Tuning a minibinder against a DUF3795 domain-containing protein

Our target is a DUF3795 domain-containing protein, possibly just one domain of it.

Target sequence: MNNICIAPCGVICDICLGYQREKNKCVGCLSTGNKPYHCTVCSIKSCAEKKGNEELLCYDCNKFPCRRIKNLDKRYTLKYGESPIQNLNKIKEIGLQHFIEIEKKKWRCNKCGQLFCVHRELCLNCGNKNEHFPKIIN

We start from this 69-residue minibinder: DAVLEIIKRLFRELKEAADEEDKEFRKEAEELAKILRRLLEQYDSPELKQFKEDFKEFVELYSDEFEVN

The target's site mixes helices and loops. It offers the rings of Tyr37 and His38, nearby Val41 and Ser43, and many basic side chains, including Arg21, Arg67, Arg68, Arg75 and Lys79. The binder meets it with its first and third helices and a loop.

Every structure here is a model, and every verdict on binding is a prediction drawn from it, with nothing measured. Each round alters the incumbent, the best design so far.

Round 1. We begin with Lys8Leu/Lys15Leu in the first helix. Lys8 lies against the target's Tyr37, with a backbone hydrogen bond, and Lys15 against its His38 and Val41. In this model, the pair appears to leave the binder far worse at binding. No reliable docking emerges. Leucine may lack lysine's reach or its charged tip, though we cannot say which position matters.

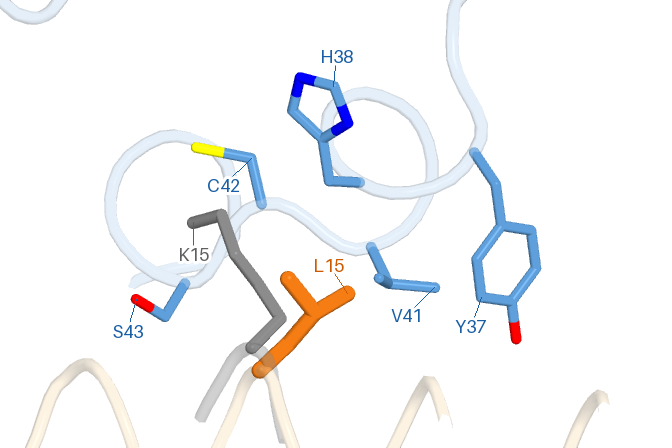
Lys15Leu beside the target's Tyr37, His38 and Val41, with the old side chain gray, the new one orange and target residues blue. Dashes in these pictures mark polar contacts in a single prediction; the discussion ignores those that don't recur across predictions.

Round 2. Next comes Glu21Ser/Asp22Gln in the loop. Both old residues engage the target's Arg67, Glu21 by a backbone hydrogen bond and Asp22 by a salt bridge. It seems from the prediction that this variant binds much less strongly than the incumbent. Its placement is uncertain, but removing negative charge beside a basic patch is a plausible cost.

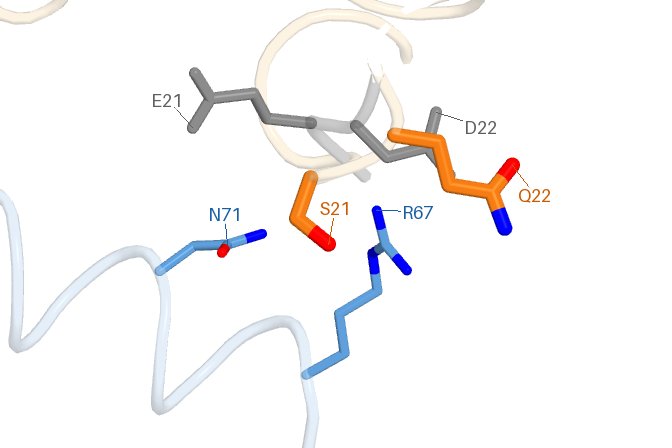
Glu21Ser/Asp22Gln, laid onto the earlier pose, near the target's Arg67 and Asn71.

Round 3. Now take Leu61Ile/Glu65Met in the third helix. Leu61 touches the target's His38, Tyr80 and Lys79, while Glu65 forms a salt bridge with its Arg75. Checked computationally, this looks like an upgrade, and it becomes the incumbent. Ile61 rests against the target's Tyr76 and His119, and Met65 only grazes Arg75. That arginine loses a hydrogen bond to the binder's Tyr62 but gains Asp64 and the Ala18 backbone as partners. Isoleucine may fit the aromatic patch better while Asp64 takes over the charge pairing.

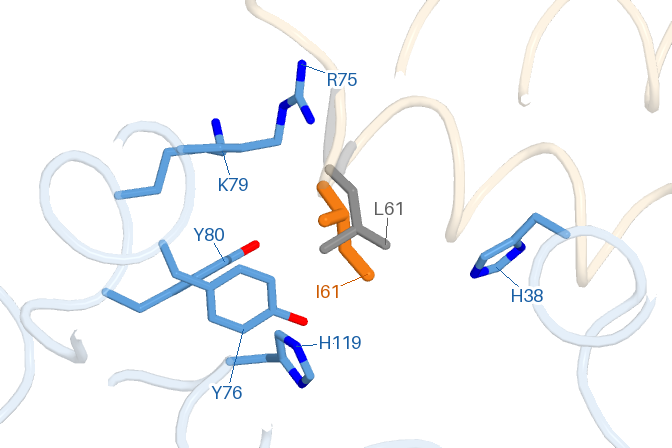
Leu61Ile among the target's His38, Tyr76, Tyr80 and His119.

Round 4. We try Glu21Lys/Asp54Phe. Glu21 touches the target's Asn71. Asp54 lies against its Pro36 and Tyr37, hydrogen bonding to Asn24 and the Tyr37 backbone. Owing to this pair, the modelled complex weakens greatly, with no dependable arrangement. Phenylalanine cannot make aspartate's side-chain hydrogen bonds, and lysine may be unwelcome near the target's arginines.

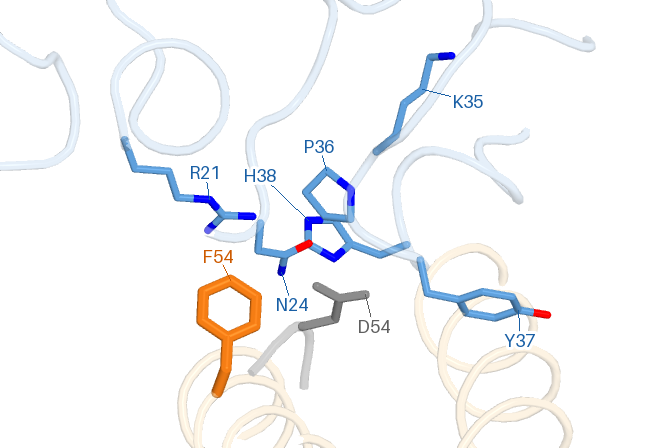
Asp54Phe, laid onto the earlier pose, near the target's Asn24, Pro36 and Tyr37.

Round 5. Here we have Phe11Met/Phe51Ala. Both rings lean on the target's Tyr37, and Phe11 also meets its His38. For predicted binding, the pair is severely detrimental. The model cannot settle on a docking, perhaps because removing both rings leaves too little surface against Tyr37.

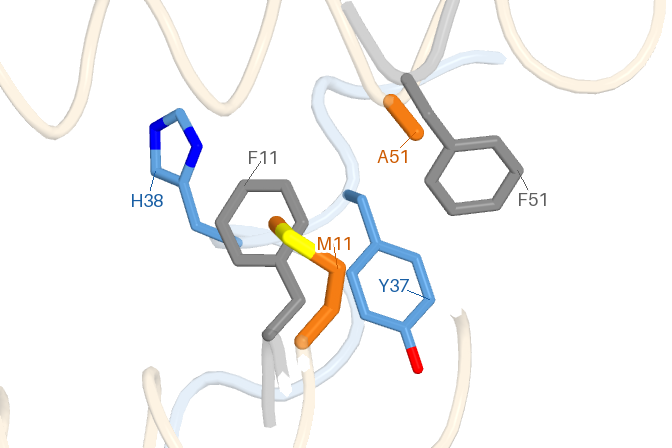
Phe11Met/Phe51Ala, laid onto the earlier pose, beside the target's Tyr37 and His38.

Round 6. Consider Arg12Phe/Asp54His. Arg12 rests on the target's Val41, and Asp54 bonds to its Asn24 and Tyr37 backbone. In this model, the substitutions appear to leave the binder much worse at binding, with no trustworthy placement. Both rings tried at 54 accompany large losses, suggesting a need for a small hydrogen-bond acceptor, although neither is tested alone.

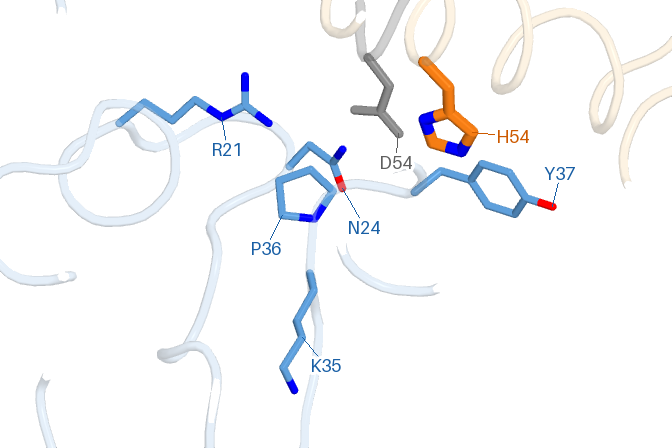
Asp54His near the target's Asn24, Pro36 and Tyr37.

Round 7. We turn to Glu53Asp/Phe58Tyr. Glu53 hydrogen bonds to the target's Asn24, and Phe58 sits against its His38. It seems that this variant binds less strongly than the incumbent in the model. Asp53 finds no lasting partner, probably being too short. Tyr58 keeps the His38 contact, but neighbours rearrange: the binder's Ile61 gains backbone hydrogen bonds, while its Glu60 loses a salt bridge to the target's Arg120.

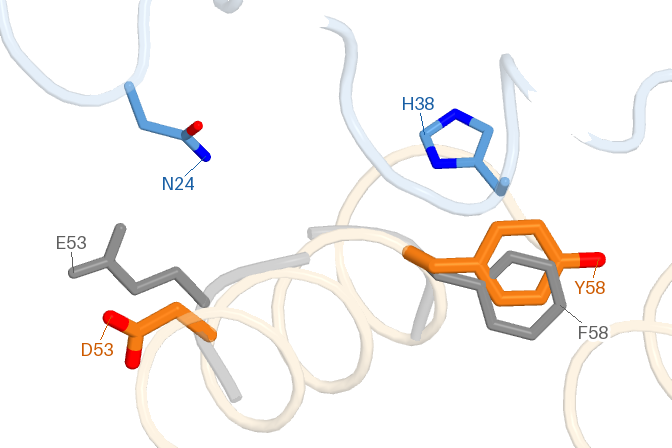
Glu53Asp/Phe58Tyr with the target's Asn24 and His38.

Round 8. Next is Glu16His/Gln50Lys. Glu16 has no regular partner, whereas Gln50 hydrogen bonds to the target's Asn24 and Asn34. Checked in silico, the pair looks like an upgrade, and we carry it forward. His16 hydrogen bonds to the target's Val41 backbone, and Lys50 to its Lys35 backbone. Both side chains can donate to exposed carbonyls, which may explain the gain, though we cannot divide the credit.

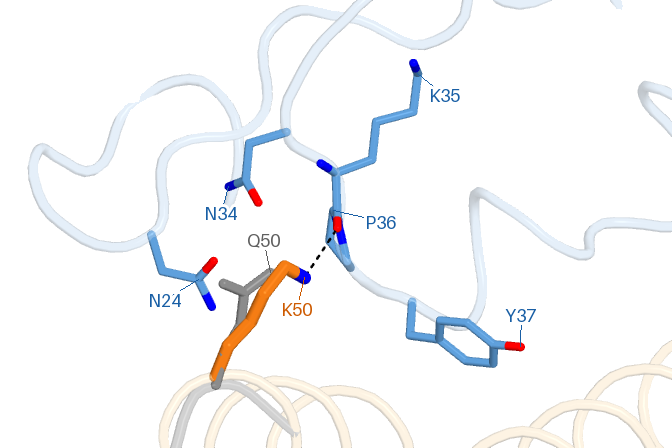
Gln50Lys near the target's Asn24, Asn34 and Lys35.

Round 9. Now comes His16Leu/Phe51Gly. His16 bonds to the target's Val41 backbone, and Phe51 touches its Tyr37. With these substitutions, the modelled complex holds about as well as before, so the incumbent stays. Leu16 merely brushes the target's Ser43 and Arg68, and Gly51 hardly reaches Tyr37. The binder's Leu4 now meets Tyr37, possibly compensating. Neither old side chain seems indispensable, which shifts suspicion in round 5 toward Phe11Met.

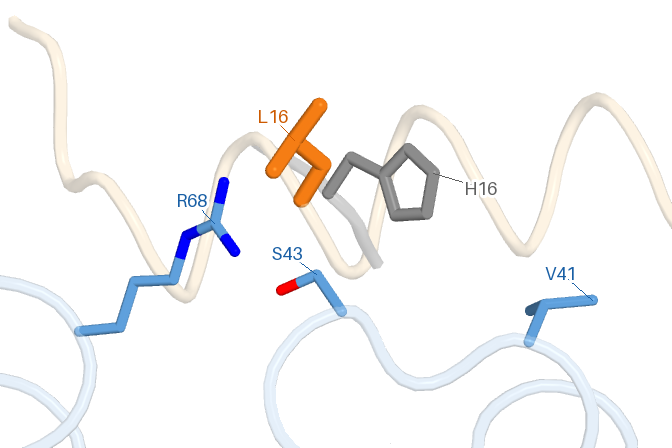
His16Leu near the target's Val41, Ser43 and Arg68.

Round 10. We try Phe11Tyr/Glu21Gly. Phe11 lies against the target's Tyr37 and His38, while Glu21 touches its Asn71 and makes a backbone hydrogen bond to Arg67. For predicted binding, the pair is beneficial, giving a new incumbent. Tyr11 keeps both ring contacts and adds a hydrogen bond to His38, a plausible source of the gain. Gly21 makes only glancing contact and may let the loop relax. Evidently the charge at 21 is not essential.

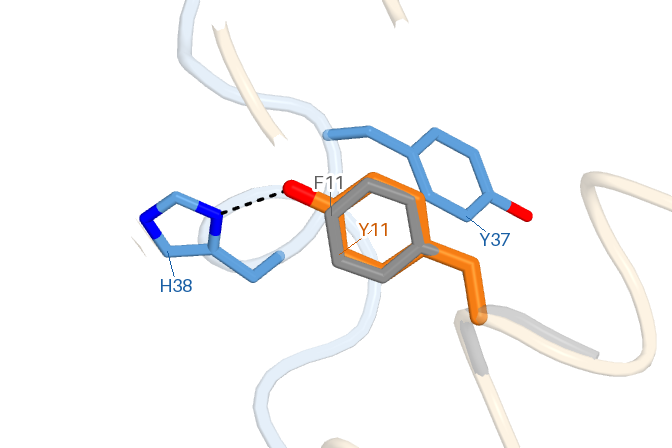
Phe11Tyr against the target's Tyr37 and His38.

Round 11. Glu53Asp/Phe58Tyr returns on this newer background, where Glu53 still bonds to the target's Asn24 and Phe58 meets its His38. In this model, the pair again appears to leave the binder worse at binding. Asp53 scarcely reaches Asn24, Tyr58 stays on His38, and the binder's Ile61 loses the target's Tyr76. The shorter acid or the added hydroxyl could be responsible.

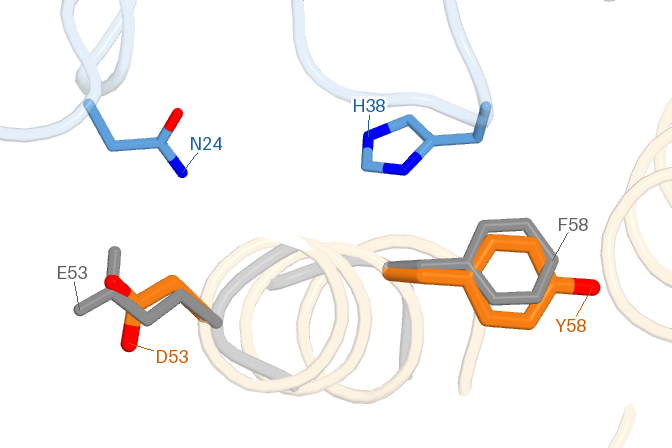
Glu53Asp/Phe58Tyr beside the target's Asn24 and His38.

Round 12. Take Glu57Leu/Phe58Tyr. Both old residues touch the target's His38, and Glu57 forms a salt bridge with its Arg21. It seems from the model that this variant binds far less strongly than the incumbent. Leu57 contacts the target's Leu17, Pro36 and His38, but the salt bridge is gone, as is the hydrogen bond from the binder's Tyr11. The binder's Lys49 and Lys50 now sit near the target's Lys23 and Arg21, respectively. Repulsion probably outweighs the new hydrophobic contact.

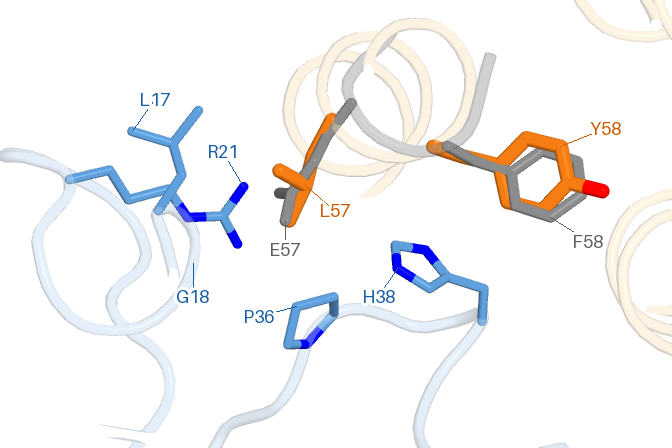
Glu57Leu/Phe58Tyr near the target's Leu17, Arg21, Pro36 and His38.

Round 13. Next we have Glu53Asn/Phe58Leu, again changing partners of the target's Asn24 and His38, respectively. Checked computationally, this looks like a major downgrade. No convincing docking results. Asparagine is shorter than glutamate and uncharged, and leucine offers His38 no flat ring, so either could contribute.

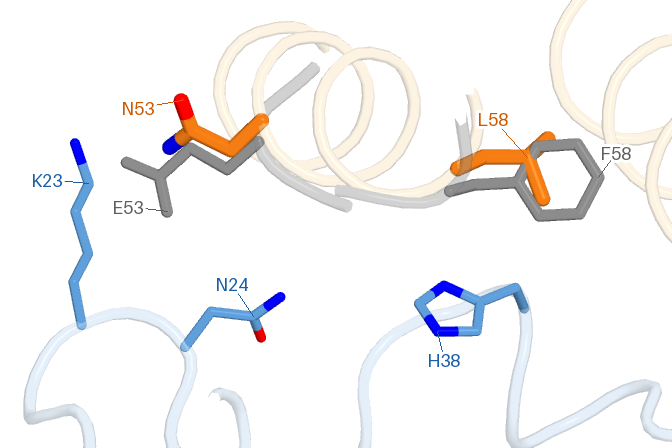
Glu53Asn/Phe58Leu near the target's Lys23, Asn24 and His38.

Round 14. Now consider Glu53Tyr/Asp64Tyr. Glu53 bonds to the target's Asn24, and Asp64 forms a salt bridge with its Arg75. Owing to this pair, the predicted complex weakens. Tyr53 only skims the target's Lys23 and Asn24, while Tyr64 lies against its Arg75 and Leu78. The binder's Asp22 regains its salt bridge to Arg67, but that apparently cannot repay losing both acids from this basic surface.

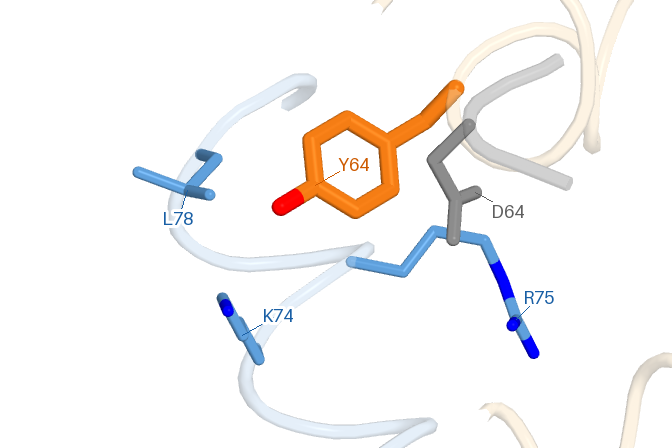
Asp64Tyr beside the target's Lys74, Arg75 and Leu78.

Round 15. We try Asp19Ser/Phe58Ile. Asp19 hydrogen bonds to the side chain and backbone of the target's Ser43, with a backbone bond to Asn71, and Phe58 rests on its His38. For predicted binding, the pair is strongly detrimental, leaving the placement unresolved. Serine probably cannot reproduce the carboxylate's bonding, and position 58 again loses its ring.

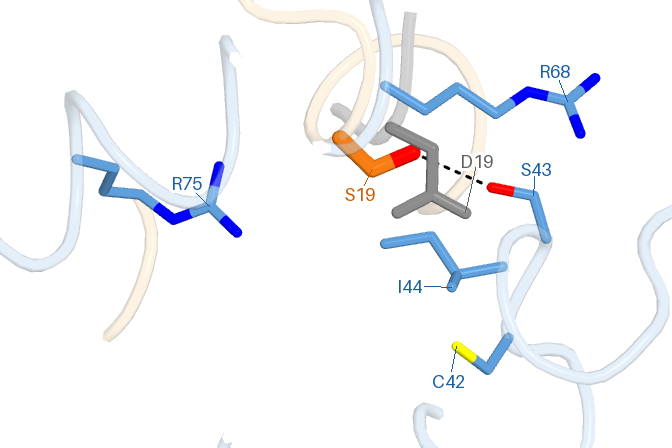
Asp19Ser near the target's Ser43, Ile44 and Arg68.

Round 16. Here is Asp19Trp/Gly21Leu. Asp19 holds the target's Ser43, and Gly21 lightly touches its Arg67 and Asn71. In this model, the substitutions appear to leave the binder far worse at binding. Trp19 leans on the target's Arg68 instead, and Leu21 just grazes Asn71 and Arg75. The binder's Lys15, His16 and Ala18 all lose contacts, suggesting that the added bulk displaces the end of the first helix.

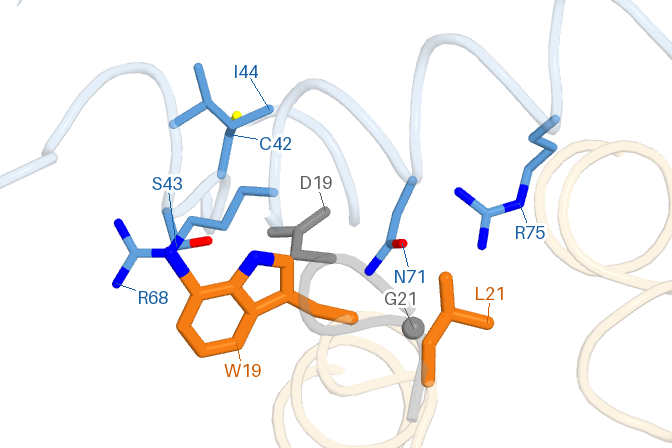
Asp19Trp/Gly21Leu near the target's Ser43, Arg68, Asn71 and Arg75.

The overall best is the round 10 design, carrying Phe11Tyr/Glu16His/Glu21Gly/Gln50Lys/Leu61Ile/Glu65Met. It is predicted to bind far better than the starting design, with a confidently modelled interface.

Final sequence: DAVLEIIKRLYRELKHAADEGDKEFRKEAEELAKILRRLLEQYDSPELKKFKEDFKEFVEIYSDMFEVN

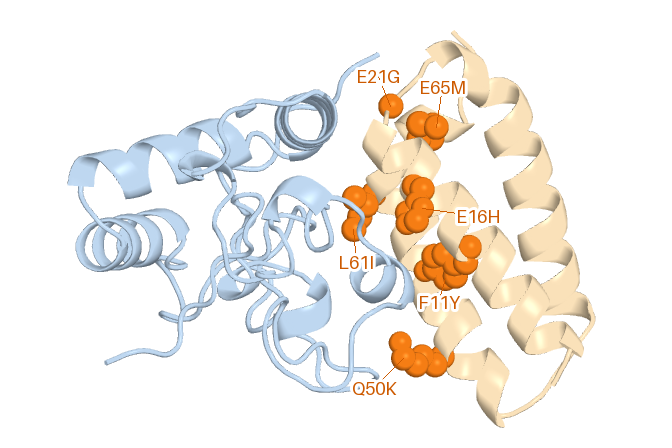
The final complex, target pale blue and binder pale orange, with side chains that differ from the start as orange spheres.

So what does this target want? Since the substitutions come in pairs, each preference is an inference. The predictions favor rings around the target's Tyr37 and His38, with tyrosine at binder position 11 and phenylalanine at 58. They favor keeping Lys8, Arg12 and Lys15 alongside, and isoleucine at 61 against the target's Tyr76 and His119.

Around that core, they favor acids: the binder's Asp19 for the target's Ser43, Glu53 and Asp54 for Asn24, Glu57 for Arg21, and Asp64 for Arg75. Hydrogen-bond donors at 16 and 50 and glycine at 21 suit the model, though 16 and 51 seem forgiving. The changes to avoid are bulky rings at 19 or 54, shortening Glu53, replacing Phe58, and trading those well-placed acids for hydrophobic contact.